Reshaping a helical minibinder against an archaeal nucleotidyl transferase domain protein

How can a single helix cover oily side chains while also satisfying the charged and polar groups beside them? That was the problem at this site on an archaeal polymerase nucleotidyl transferase domain-containing protein, where a hydrophobic patch lay between a lysine at one end and a pair of aspartates at the other. Nothing here was measured: all structures and binding effects were computational predictions.

Target sequence: MNSEIKILMLLLQNKNEQFTIKKISERANINYKIAYEKIILLQKEGLINVKVFGNSKLCEFSGLFNEKVFETEYLRRKELFKNKDFLIIHNRLSEINFSFVALLFGSYAKGVATKHSDIDILAIGENEKEIRTTLNLLPDKIHLTVISYQQFTKMAKSKEFSVVGEAIKNNIILIGIEEYYRLLNNAR

Starting binder sequence: MMSSRERRREFRRELIEILSEMATLYKRLERLKREVEAAASSSSGSSSSSSSSRELEEIAEELSFALINLQYVMRKLRRLARMLQ

Here is the predicted structure of the unmutated complex.
Amino acid sequence: MNSEIKILMLLLQNKNEQFTIKKISERANINYKIAYEKIILLQKEGLINVKVFGNSKLCEFSGLFNEKVFETEYLRRKELFKNKDFLIIHNRLSEINFSFVALLFGSYAKGVATKHSDIDILAIGENEKEIRTTLNLLPDKIHLTVISYQQFTKMAKSKEFSVVGEAIKNNIILIGIEEYYRLLNNAR
Amino acid sequence: MMSSRERRREFRRELIEILSEMATLYKRLERLKREVEAAASSSSGSSSSSSSSRELEEIAEELSFALINLQYVMRKLRRLARMLQ
Repeated sequence: MNSEIKILMLLLQNKNEQFTIKKISERANINYKIAYEKIILLQKEGLINVKVFGNSKLCEFSGLFNEKVFETEYLRRKELFKNKDFLIIHNRLSEINFSFVALLFGSYAKGVATKHSDIDILAIGENEKEIRTTLNLLPDKIHLTVISYQQFTKMAKSKEFSVVGEAIKNNIILIGIEEYYRLLNNAR
Repeated sequence: MMSSRERRREFRRELIEILSEMATLYKRLERLKREVEAAASSSSGSSSSSSSSRELEEIAEELSFALINLQYVMRKLRRLARMLQ
């Protein structure tokens, strides 16, 4: 795996954590000089923000996107598919013949799920009935919330607690990786 | 003196009672949303009340967001009840 993609993966998985270059080097297992060089490249592309705080540089994902961000999200999803339950869910959702977005969030997306955990899915699209029907054929532990694109945009703009806000904070994109980033950009 | 198992059962019982009350409130909010939607439709049939119709539509939309969030919170609390089994 490319060092730039490793850095992006770390930042996308941990959006609310503050990262120095040293912390990125250690967590991503990348030589410090290489991490520094790749961080400068990612900053030049506009994909990360680097802020000086004291003697340290703090790095975060900028919210801007390109093919590197999409590739990173595909790799994050591929890792999830080592759990066959999510591969089955993905295959069933992929049978739907219209465009929509599906986000895994909650404990499974955070990597802290237990045997008691529900599978939290937020679906964003205009054909709620078909999405619900497709997922109703799966185990009862799936908790599905379905909203329209318009509802997503309005709830994403709000600073109040919402299921949308929770899904944005930490997710793995099951369906519609590019569409999700475009939706999130329009909700700014 | 209560055992750990008895304490967990008591916590679970109380959480289930809270969830039952939330389900009742959820149904009341859902009914209110439908009533607001019906009022908005009746008002939109009159040109002199179009601003009132738009306000009612906005209220119904906010009730929809509240219902979505409440359902999500209730789902999380049901999970906690399962953890107390």

The 85-residue binder met the site with its second helix. Each round applied one or more swaps to the parent sequence, meaning the best design up to that point. Residues belong to the binder unless marked as the target's.

1. R82K exchanged an arginine that formed a salt bridge with target D118. Predicted affinity stayed about level, and the swap was not kept. Lysine made no steady contact, suggesting that this bridge contributed little to the starting design.

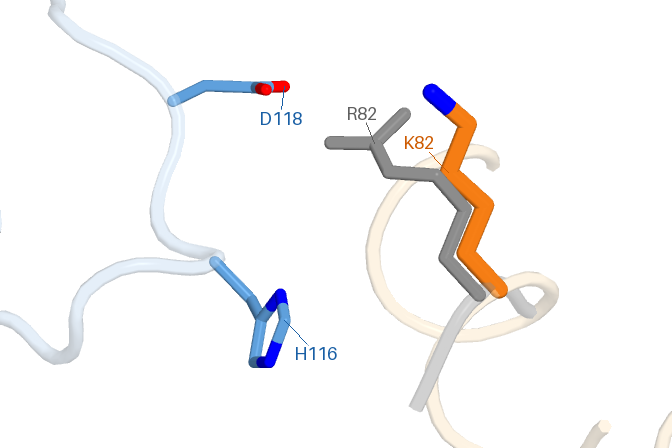
R82K beside target H116 and D118, with the old side chain gray, the new one orange and target residues blue. These views use one predicted model apiece and draw its polar contacts as dashes; the text counts only contacts that most of the models share.

2. I68Y+Y72I+R75N changed three contacts: I68 against target I147, Y72 against target F105, F161 and V163, and R75 against target H143. The calculation strongly disfavored the combination. No reliable bound arrangement emerged, perhaps because moving the aromatic ring along the helix spoiled the hydrophobic fit.

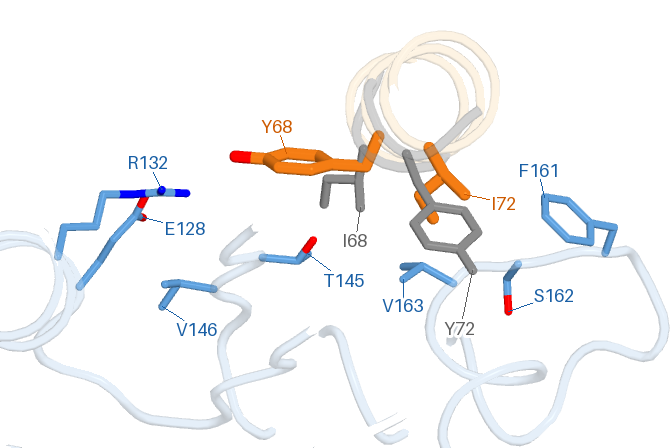
I68Y and Y72I, laid onto the earlier design's pose, near target T145, F161 and V163.

3. N69P replaced an asparagine that touched target S162 and hydrogen-bonded to the backbone of target V163. The predicted effect was negative, and the binder's placement became uncertain. Proline cannot make that side-chain bond and tends to distort helices, either of which could explain the loss.

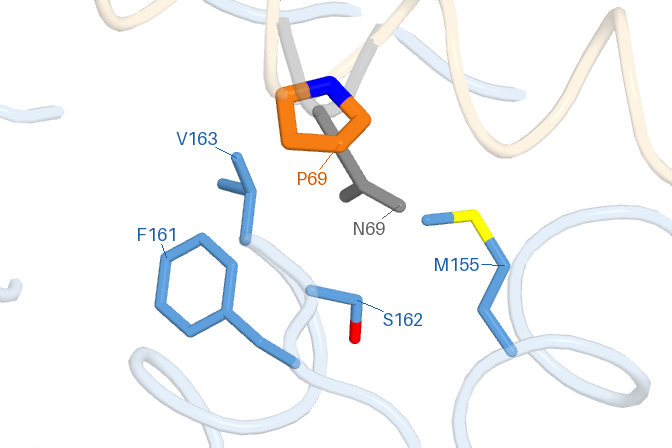
N69P near target F161, S162 and V163.

4. Y72Q put glutamine where tyrosine had rested on target F105, F161 and V163. Predicted affinity decreased. The complex could not be modelled with confidence, but a flexible amide probably covered this oily patch less well than a broad ring.

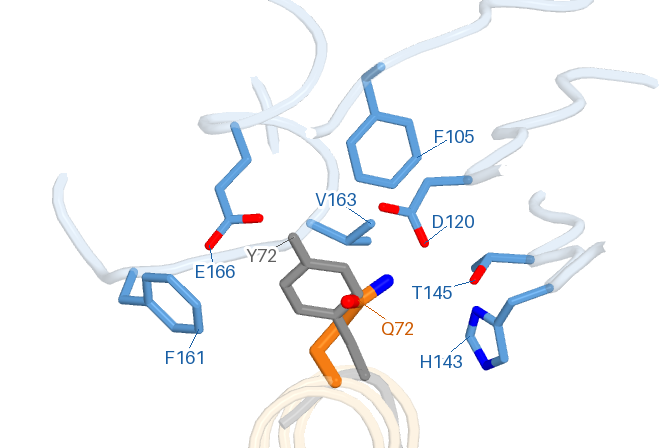
Y72Q among target F105, F161 and V163.

5. I68W+R79H+M83Q altered residues touching target I147, S117 and H116, respectively. Together they were expected to hurt, and they gave no dependable structure of the complex. Tryptophan may have been too bulky at 68, although its effect was not isolated.

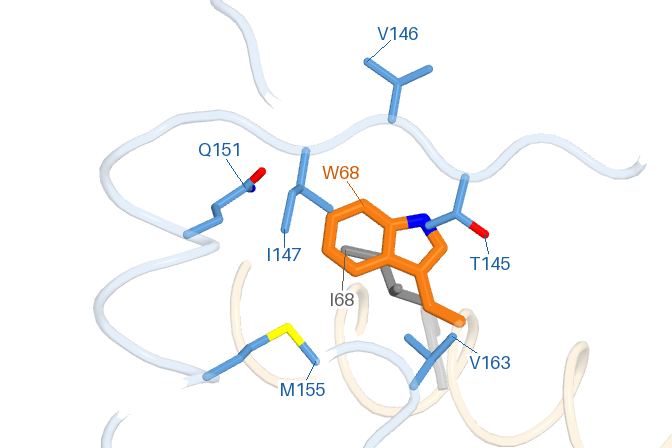
I68W near target T145, I147 and M155.

6. M83L exchanged the methionine lying against target H116. The calculation was essentially indifferent, so the starting design remained the parent sequence. Leucine held no lasting contact, which implied that packing at this end was a minor contribution.

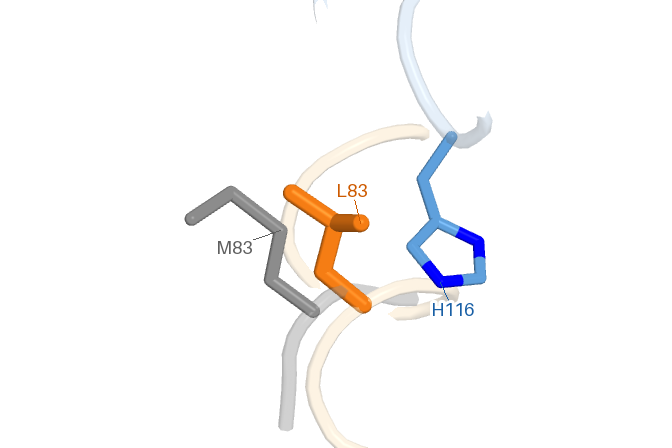
M83L beside target H116.

7. R79E reversed the charge of a residue resting on target S117. Predicted affinity increased, and this became the parent sequence. Glutamate kept the packing and added a hydrogen bond to target S117, while binder K76 gained a salt bridge with target D120. These two polar links likely accounted for the gain.

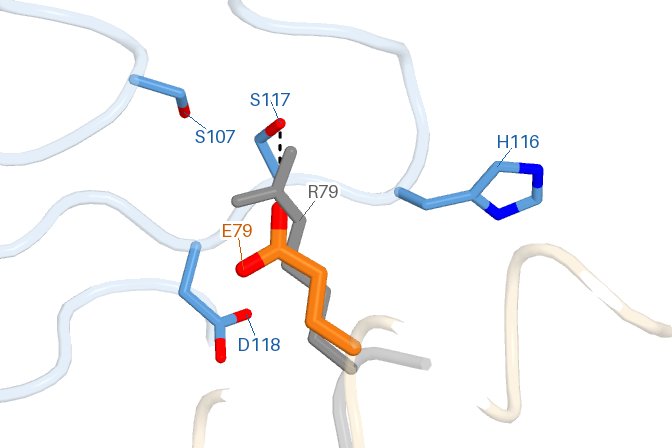
R79E near target H116, S117 and D118.

8. N69Q+R75Y+R82K altered the asparagine bonded to target V163 and two arginines. In the new parent sequence, R75 hydrogen-bonded to target H143, and R82 engaged target H116 as well as D118. The predicted effect was strongly negative, with no trustworthy placement of the binder. Glutamine's extra length may have misaligned the backbone bond, but the other swaps could also have been responsible.

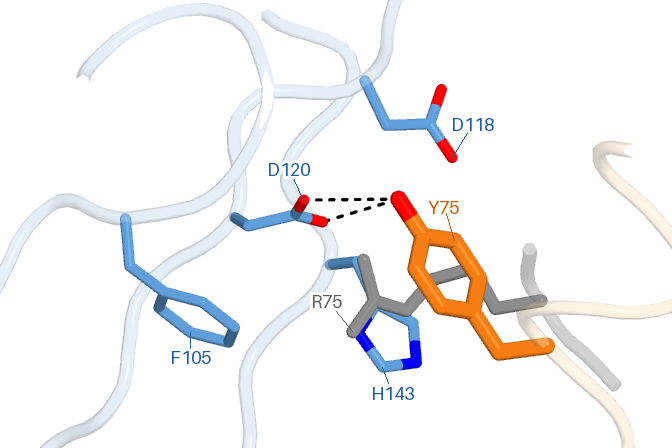
R75Y near target F105, D120 and H143.

9. E61Y+N69L+R82N replaced the salt-bridge partners of target K154 and D118, along with the asparagine bonded to target V163. Predicted affinity decreased sharply. The new contacts could not be established, though giving up polar links at both ends and the middle was a plausible cause.

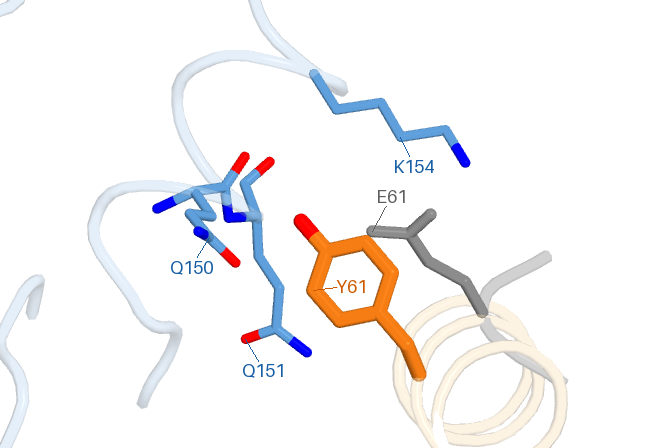
E61Y beside target Q150, Q151 and K154.

10. F65Y+N69D+E79A changed the ring lying on target Q151, K154 and M155, plus the residues hydrogen-bonded to target V163 and S117. This set was expected to hurt greatly, and it left the binding geometry unresolved. Aspartate lacks asparagine's donor group and alanine's side chain cannot hydrogen-bond, so both bonds may have been lost.

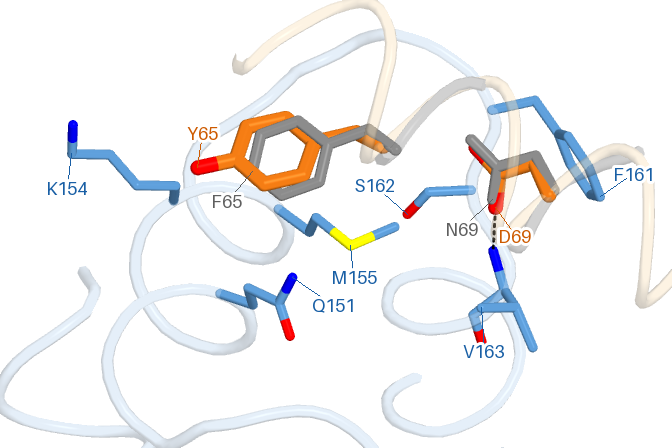
N69D and F65Y near target K154, M155, S162 and V163.

11. F65M+I68Y+E79D revisited that ring and the partner of target S117, together with I68, which now only grazed target I147 and its surroundings. The trio was heavily disfavored by the calculation, and no convincing complex formed. As in rounds 2 and 5, an aromatic residue at 68 might have crowded the interface, but it was never tested alone.

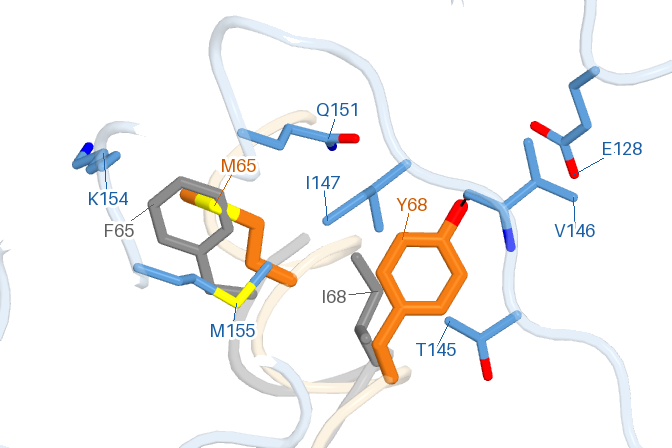
I68Y and F65M near target I147, Q151, K154 and M155.

12. E61F replaced the glutamate that lay against target K154 and paired with its charge. The swap was expected to hurt. The model no longer placed the binder securely, and the missing acidic partner for that lysine was a likely reason.

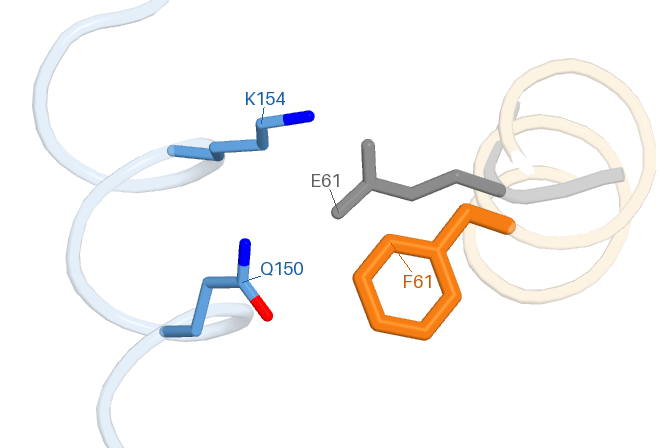
E61F beside target Q150 and K154.

13. Y72E+R75H+R82Y exchanged the ring on the hydrophobic patch, the arginine at target H143 and the arginine at target H116 and D118. A large decrease in predicted affinity followed. Contacts were too uncertain to read, but pressing a charge onto oily residues was probably costly, in keeping with round 4.

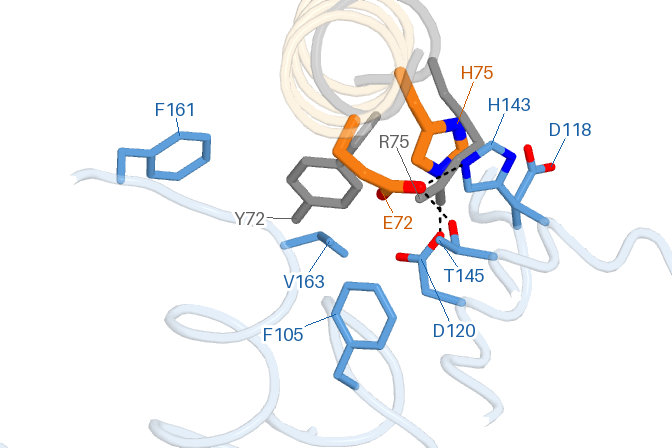
Y72E and R75H near target F105, H143, F161 and V163.

14. L19I+I59L+R75S combined two swaps at positions without steady target contacts, one in each helix, with replacement of the arginine that touched and hydrogen-bonded to target H143. The calculation strongly favored the set, and all three entered the parent sequence. S75 still touched the histidine but lacked the bond, while I19 and L59 gained no contacts. The contacts thus did not explain the gain; less crowding at 75 or better packing within the binder were possibilities.

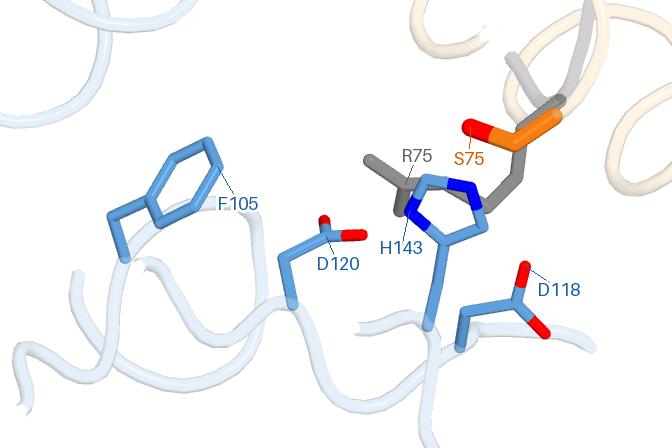
R75S near target F105, D118, D120 and H143.

15. S4A+F65I+Q71D changed a first-helix serine with no steady contact, the ring on target Q151, K154 and M155, and a glutamine that brushed target H143. The predicted effect was positive, and the swaps were carried forward. I65 lay against target K154 and M155, D71 hydrogen-bonded to target H143, and A4 stayed out of contact. Elsewhere, E62 took over from E61 in pairing with target K154, S64 bonded to target Q151, and I68 settled onto target I147. The benefit may have come from this broader adjustment and could not be assigned to one swap.

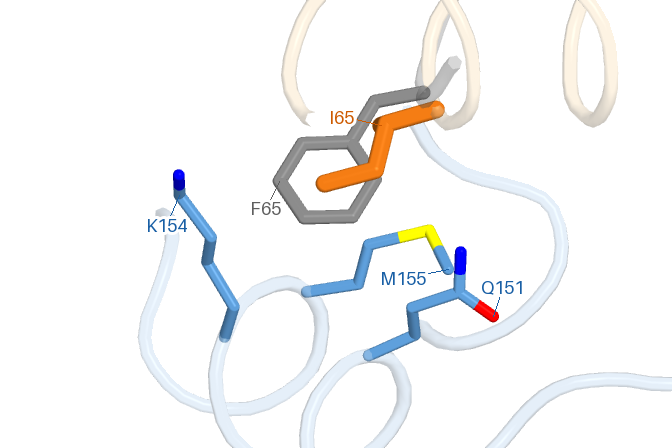
F65I beside target Q151, K154 and M155.

16. M2L+T24S+S51Q altered residues in a loop, the first helix and the second helix, none in steady contact with the target. The predicted effect was about neutral, and the parent sequence stood. The replacements also stayed off the interface, probably explaining the lack of change.

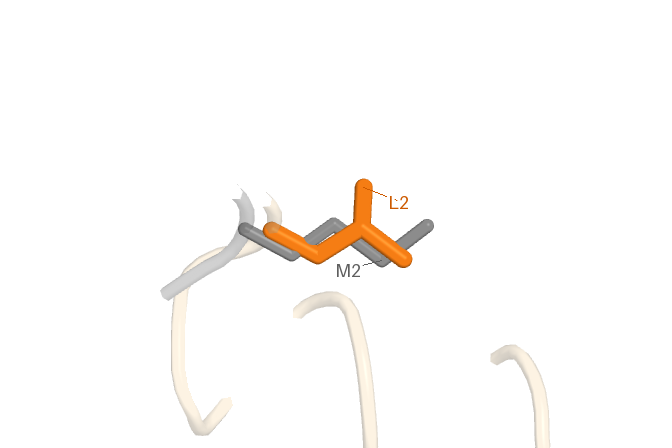
M2L, with no target residue close enough to be drawn.

17. E35R reversed a first-helix charge that had no regular partner on the target. Predicted affinity hardly moved, and the swap was dropped. Arginine found no partner either, so charge here seemed to matter little.

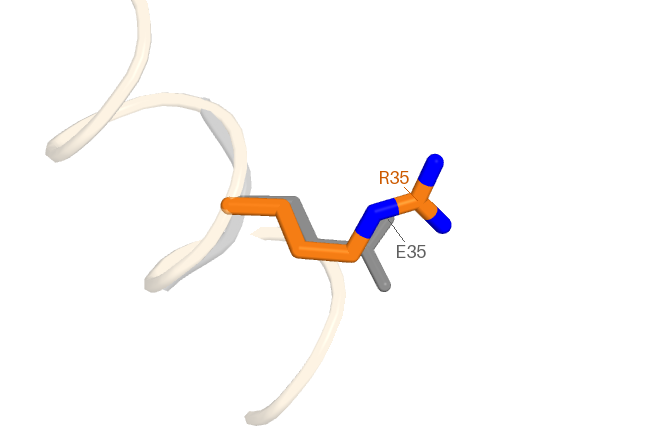
E35R, with no target residue near enough to show.

18. D71F+Y72F+S75D changed both residues contacting target H143 and removed the hydroxyl from the ring on the hydrophobic patch. The combination was expected to hurt substantially. F72 retained all of tyrosine's packing partners and D75 still touched target H143, but F71 lost the histidine contact and S64 lost its bond to target Q151. Those missing bonds, or a new negative charge near the target's aspartates, may have caused the decline.

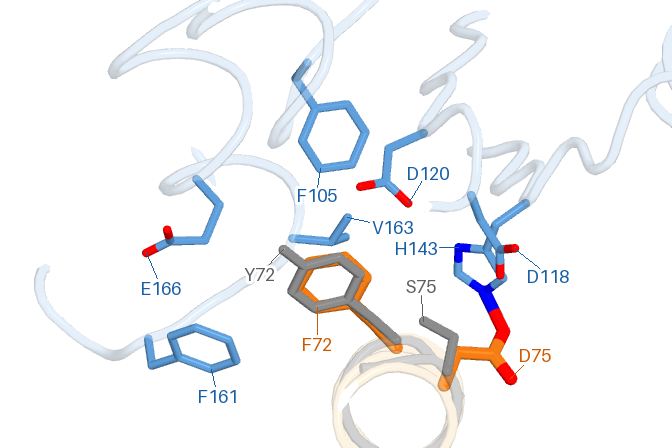
Y72F and S75D near target F105, D120, H143 and F161.

The best design overall came from round 15. It carried S4A+L19I+I59L+F65I+Q71D+R75S+R79E, was strongly favored over the start by the calculation, and had a confidently predicted interface.

Final binder sequence: MMSARERRREFRRELIEIISEMATLYKRLERLKREVEAAASSSSGSSSSSSSSRELEELAEELSIALINLDYVMSKLRELARMLQ

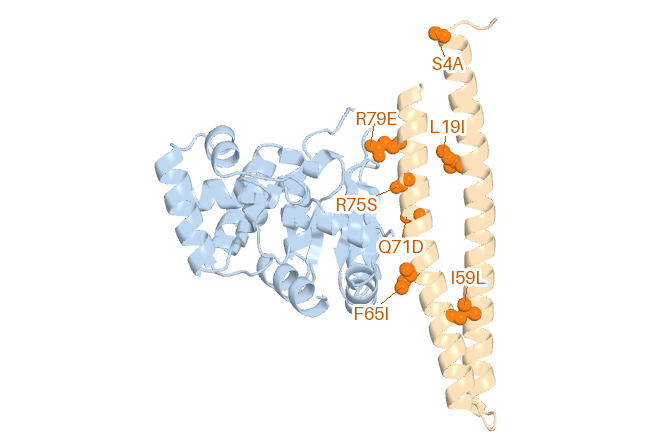
The final complex, with the target pale blue, the binder pale orange and side chains that differ from the start as orange spheres.

For this target, the predictions favored a helix with a hydrophobic center and well-placed polar partners. The center comprised an aromatic ring at 72 against target F105, F161 and V163, supported by V73 on target F161, I68 on target I147 and I65 on target K154 and M155. Short polar side chains supplied hydrogen bonds: N69 to the backbone of target V163, S64 to target Q151, and D71 to target H143, with a small serine alongside at 75.

At the ends, the favored designs offered target K154 a glutamate from 61 or 62, target D120 a lysine from 76, and target S117 a glutamate from 79, even though E79 sat near the target's aspartates. R82 and M83 contacted the target loop but each tolerated a conservative swap. The calculations argued most directly against proline at 69, glutamine in place of the ring at 72, and removing the acidic partner of target K154. Other replacements at 69, and aromatic residues at 68, 71 or 75, also looked worth avoiding, though that evidence came only from combined swaps.